# A helical minibinder against a VapC family toxin

The starting design was a 93-residue minibinder that rested its first and third helices against a type II toxin-antitoxin system VapC family toxin from Burkholderiales. Nothing here was measured; every structure and outcome was computed.

Target sequence: MSADLLEGGYLLDTNVLSELMREAPAPEVLHWFAAQTSNRLYTCTINQAETLAGIAVLPAGKRRDALARAAQQIFEDGFAGRCLAFGSGSAEQFALVIAQRKRMGRPIEAVDAQVAAVALAAHLKLVTRNAKDFAGIDSLEVINPWQPH

Starting binder sequence: MSNSENVKMAYLFSLVVLALMLGSYADAMGLDDEEAEEFFDVIEEAFKDALEDAESMEEAYEILEEFKEEVKEAYKEYKESGDFEEFLRRFRR

Folding the sequences together gives this model.
Amino acid sequence: MSADLLEGGYLLDTNVLSELMREAPAPEVLHWFAAQTSNRLYTCTINQAETLAGIAVLPAGKRRDALARAAQQIFEDGFAGRCLAFGSGSAEQFALVIAQRKRMGRPIEAVDAQVAAVALAAHLKLVTRNAKDFAGIDSLEVINPWQPH
Amino acid sequence: MSNSENVKMAYLFSLVVLALMLGSYADAMGLDDEEAEEFFDVIEEAFKDALEDAESMEEAYEILEEFKEEVKEAYKEYKESGDFEEFLRRFRR
Repeated sequence: MSADLLEGGYLLDTNVLSELMREAPAPEVLHWFAAQTSNRLYTCTINQAETLAGIAVLPAGKRRDALARAAQQIFEDGFAGRCLAFGSGSAEQFALVIAQRKRMGRPIEAVDAQVAAVALAAHLKLVTRNAKDFAGIDSLEVINPWQPH
Repeated sequence: MSNSENVKMAYLFSLVVLALMLGSYADAMGLDDEEAEEFFDVIEEAFKDALEDAESMEEAYEILEEFKEEVKEAYKEYKESGDFEEFLRRFRR
């Protein structure tokens, strides 16, 4: 565990990862991603699971197998040490996120609350297309690279 | 000298993009499993070599776009000749 992990960085949500895996990603997303340094980029095991599941349900064949192998390298090599787990270290943040959104009358889906909790516990900014899904969560900075303003 | 850590992430995502593109070409070319594996390996190695001098993710993505165009040009030539080995020769190093 290093101070760099705790002081700055970006946690990439599944929709950002999926966009970067498209043959022609949205230019604004690609430009945002290309402007970063790799050691400040994080994801979490929830996003990993969603990505791998999305590939696993594709028709069997060489294309699916190549995608699975390439995606595995992204998480194992690209995000080595920076693919964070949801666990006891973020459980308190999860509870706070759930309670806060319920109090606002805007309950958050459990999977999204888990991603937010990981970002909060690690002091990371959350990068996602669905910034509205994370609105009003204290201390959580949310960036939508599709709308770079 | 390469900033391999800064470029590594762009390289890995680019491999996914190439896998999609090359998978479509391999299907269209009717490649068997061994031919398809050689096709992926040759092109991936050529791309890795093309990135050797890249110093940023931005440069890596510029190189990816140029590389995709080169593969597209090779495929157009393949459609006229049917010559798979000629296609691969453009990318072997």

On binder helix 1, M9, L12, F13 and V16 covered a largely nonpolar target surface that included M21, F33, I74 and F79. From helix 3, M57 and Y61 also met target F33.

## The periphery and the contacts of helix 3

The first variant carried D27E, at a helix 1 position with no lasting target contact. The binder bearing it was predicted to perform like the starting design. The glutamate found no partner either, and the replacement was set aside.

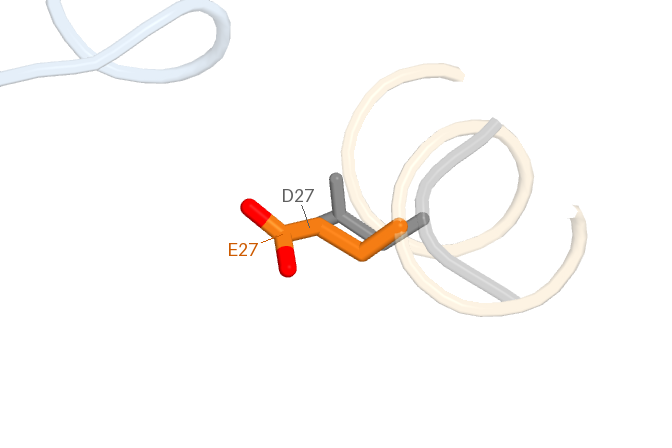
D27E, with the old side chain gray and the new one orange; target residues, blue in the close-ups, are too distant to appear here. Dashes in these pictures mark polar contacts in a single prediction; a bond that most other predictions lack is treated as absent in the text.

M57S replaced a helix 3 methionine that lay against target F33, A34, T37 and S38. Modeling suggested that the binder lost affinity relative to the starting design. Serine reached only target A34, and was probably too small and polar to cover the neighboring aromatic ring.

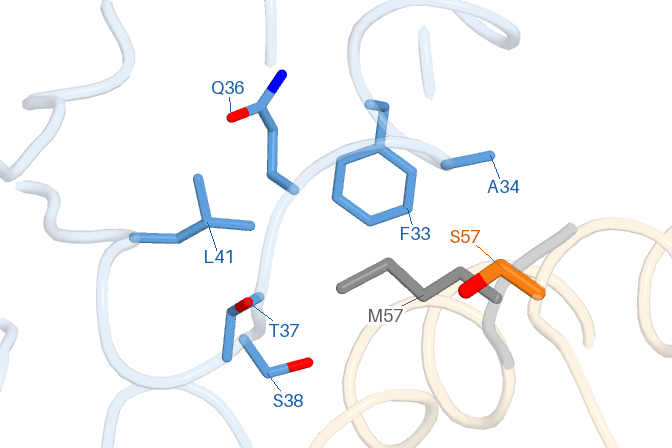
M57S beside target F33, A34, T37 and S38.

M57R+E58V changed the same methionine along with a glutamate that touched target A34. This variant performed worse than the starting design in the predictions. R57 still met target F33 and A34, and hydrogen-bonded to S38 and the backbone of F33 and Q36, while binder V58 only grazed A34. The new bonds apparently did not offset the cost, which could have come from either replacement.

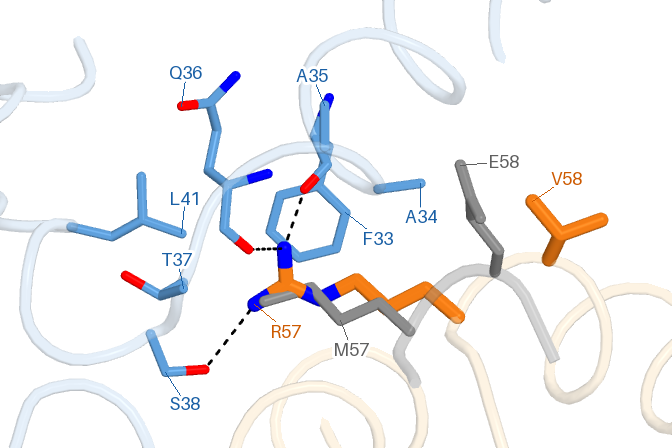
M57R+E58V with the target stretch from F33 to S38.

D33F+K68F replaced a helix 2 aspartate that brushed target K62 and a helix 3 lysine that hydrogen-bonded to the backbone of target E23. The binder bearing both was predicted to underperform the starting design by a wide margin. Binder F33 hardly engaged K62, and F68 had no stable contact. Losing the hydrogen bond and exposing nonpolar rings may both have hurt, but the replacements were not separated.

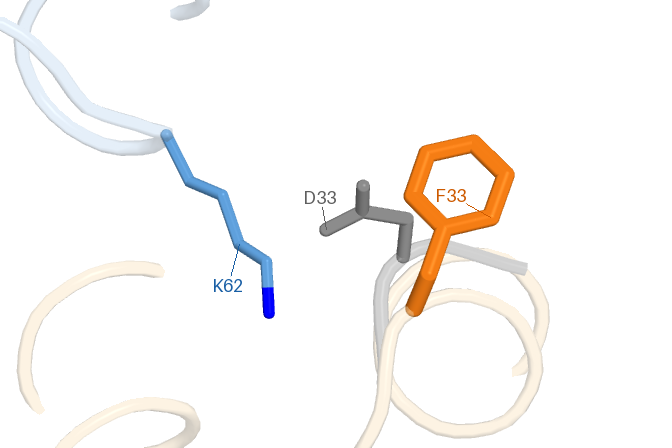
Binder D33F near target K62.

## Along helix 1

N6Q lengthened an asparagine that lightly touched target T37 and S38. Modeling suggested that affinity fell below that of the starting design. Q6 only skimmed S38, and the backbone hydrogen bond between binder E5 and that serine disappeared, so the longer amide may have disturbed the seating of the helix.

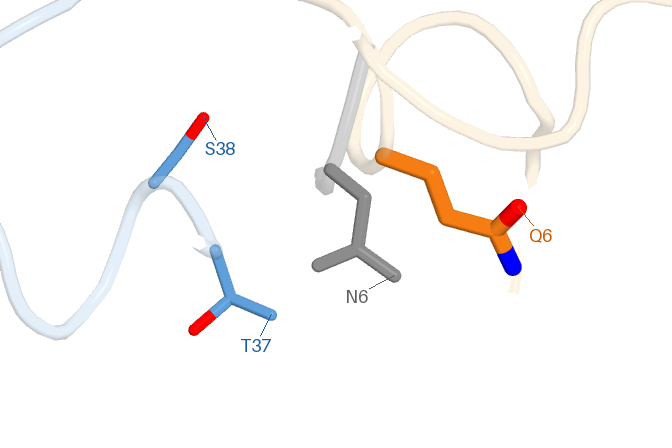
N6Q next to target T37 and S38.

M9V+E44W changed a methionine nestled among target F33, S38, G78 and F79, plus a helix 2 glutamate with no regular target partner. The variant performed far worse than the starting design in the predictions, and could not be placed reliably on the target. Short, branched valine plausibly left the methionine's site unfilled, though the tryptophan may have contributed.

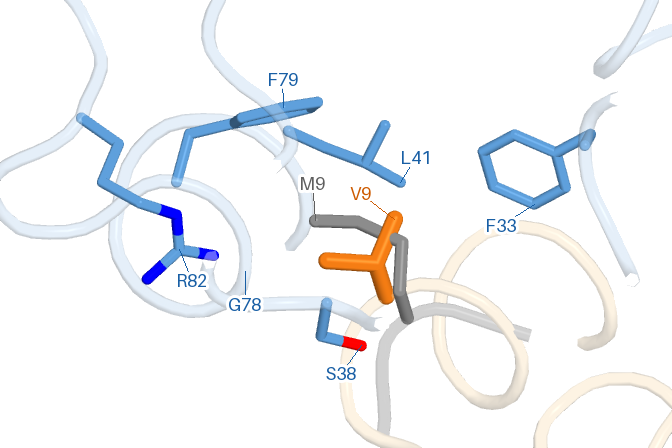
M9V among target F33, S38, G78 and F79.

F13M replaced a ring surrounded by target L17, L20, M21, F33, I74 and F79. The binder bearing it was predicted to underperform the starting design. Methionine kept only target L20, F33 and I74, suggesting that a slim, flexible chain filled this hydrophobic pocket less completely.

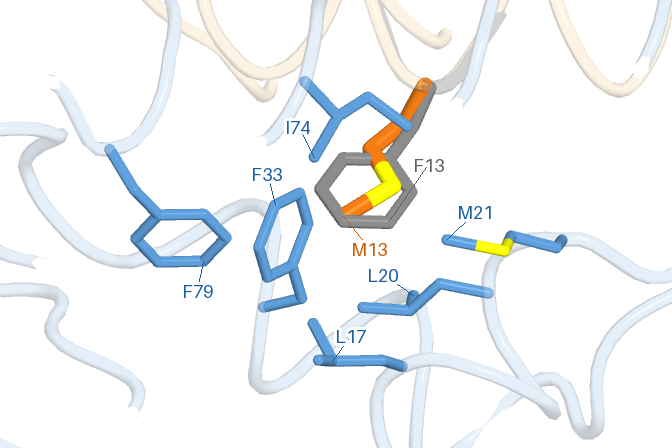
F13M amid target L17, L20, M21, F33, I74 and F79.

A19F+D27E altered two helix 1 residues, neither in sustained contact with the target. Modeling suggested that the binder gained affinity over the starting design. F19 lay across target A66, L67 and A70, while binder E27 remained unengaged. Since D27E alone had made little difference, the gain probably came from the ring covering more nonpolar surface. Both replacements were carried forward in the best design so far.

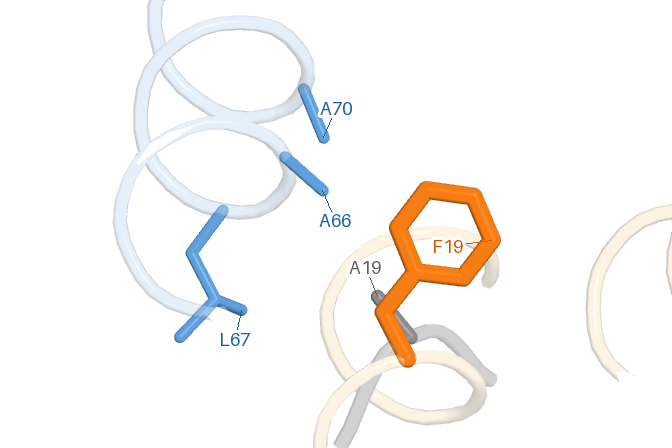
A19F against target A66, L67 and A70.

## Around target F33 and I74

M57I returned to the binder methionine beside target F33, A34, T37 and S38. In the predictions, this variant performed far worse than the best design so far. Isoleucine held target F33 and A34 but lost T37 and S38. Together with the serine and arginine variants, this suggested that the site suited a side chain that was both long and nonpolar.

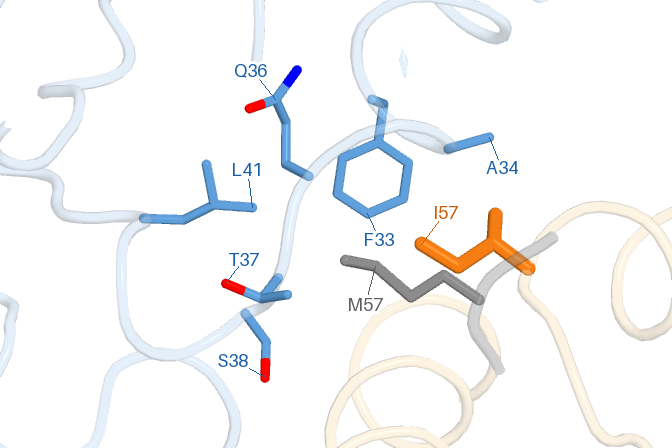
M57I beside target F33, A34, T37 and S38.

K8R+V16I changed a helix 1 lysine that by then only brushed target D77 and a valine resting on target M21 and A70. The binder bearing them was predicted to perform like the best design so far. R8 formed a salt bridge with D77, and I16 added target A71 and I74. These extra contacts brought no evident benefit, for reasons the structure left unclear, and neither replacement was kept.

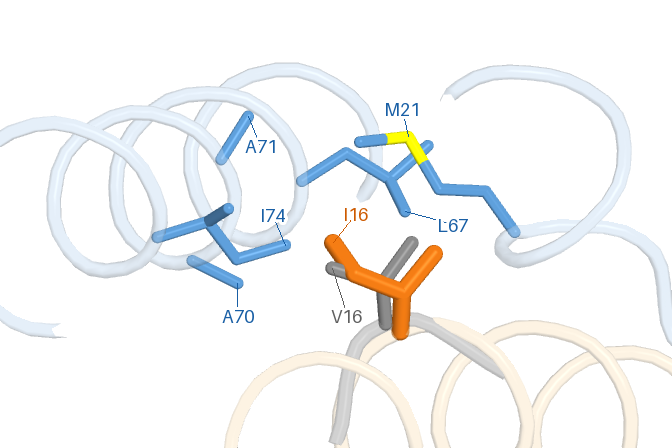
V16I with target M21, A70, A71 and I74.

M1E+M9K replaced the binder's first residue, which touched target N39, and the methionine among target F33, S38, G78 and F79. Modeling suggested a large loss of affinity relative to the best design so far, and yielded no trustworthy bound arrangement. Burying a charge in a mostly nonpolar site was a likely cause, although M1E could not be excluded. Like valine, lysine lacked methionine's combination of reach and a nonpolar tip.

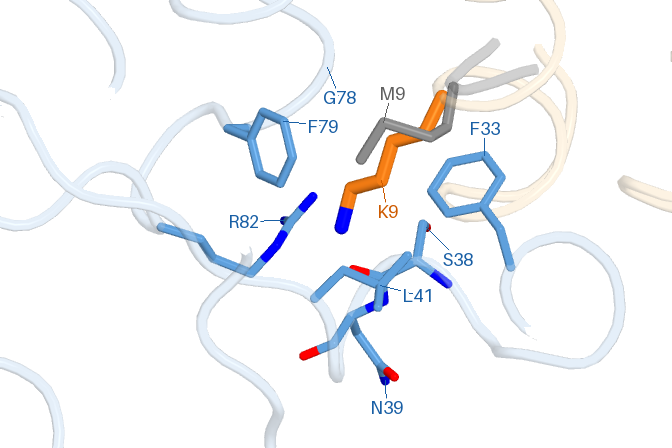
M9K laid onto the earlier design's pose, near target F33, S38, G78 and F79.

F13L replaced the binder ring enclosed by target L17, L20, M21, F33, I74 and F79. This variant was predicted to perform far worse than the best design so far. Leucine no longer reached target L17 or F79. Methionine had missed both too, suggesting that the pocket called for the ring's size and shape as well as its hydrophobicity.

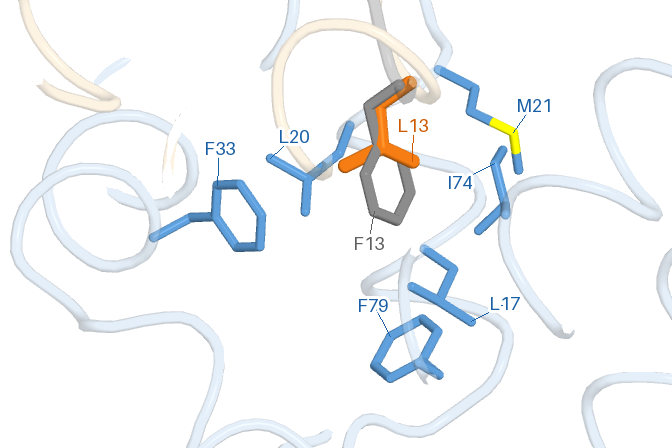
F13L amid target L17, L20, M21, F33, I74 and F79.

## Behind the interface and along its rim

L64F enlarged a helix 3 leucine that made no persistent target contact. The binder bearing it was predicted to outperform the best design so far, and L64F was carried forward with A19F+D27E. F64 also lacked a stable target contact, but binder L15 now met target A70, V16 reached target A71, and K72 formed a salt bridge with target E23. The ring's own contacts did not explain the gain; it may have adjusted the packing of the binder's helices.

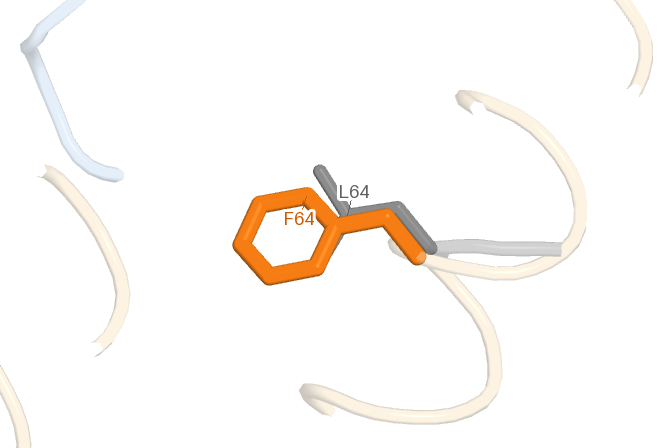
L64F, with no target residue near enough to be drawn.

F40Y+E65K changed a helix 2 phenylalanine resting on target A66 and a helix 3 glutamate without a regular target partner. Modeling suggested that the binder retained about the affinity of the best design so far. Y40 still met A66, presumably through the ring it shared with phenylalanine, and binder K65 remained unengaged. Neither replacement was kept.

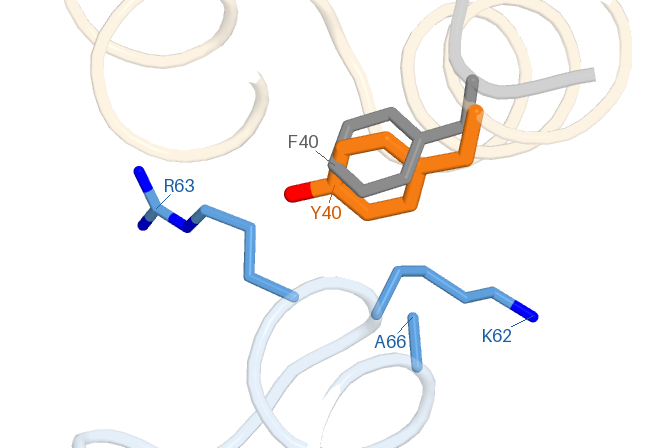
F40Y near target K62, R63 and A66.

N6Q was tried again, now replacing an asparagine that hydrogen-bonded to both the backbone and side chain of target S38. The variant was predicted to perform far worse than the best design so far, with no dependable placement on the target. The extra methylene probably pushed the amide out of position, which may have cost more once those bonds had formed.

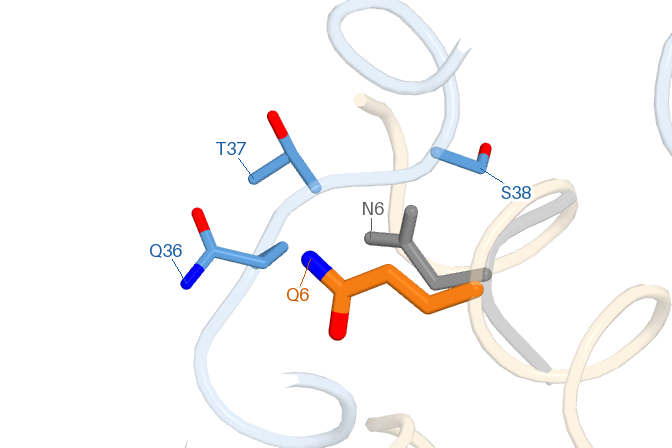
N6Q laid onto the earlier design's pose, beside target Q36, T37 and S38.

## The interface as a whole

The best design overall carried A19F+D27E+L64F. It was predicted to perform far better than the starting design, and its interface was modeled with confidence.

Final binder sequence: MSNSENVKMAYLFSLVVLFLMLGSYAEAMGLDDEEAEEFFDVIEEAFKDALEDAESMEEAYEIFEEFKEEVKEAYKEYKESGDFEEFLRRFRR

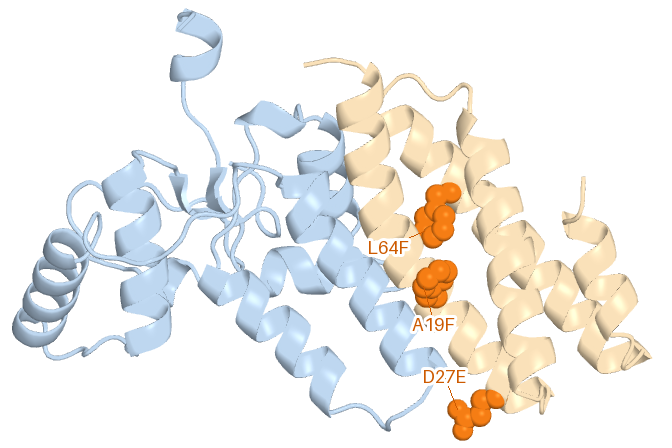
The final complex, with the target pale blue, the binder pale orange and the side chains from A19F+D27E+L64F as orange spheres.

The predictions favored a closely fitted nonpolar core: an aromatic ring at binder position 13, and long, unbranched methionines at 9 and 57 around target F33. They also favored phenylalanine at 19, over target A66, L67 and A70, and at 64, where it probably acted indirectly. At the rim, they supported keeping the short amide of binder N6 beside target S38 and, less certainly, binder K68 beside target E23. They argued against shrinking, branching or charging the core side chains, and against placing aromatic rings at both binder positions 33 and 68. Extra hydrogen bonds or salt bridges did not guarantee a predicted gain.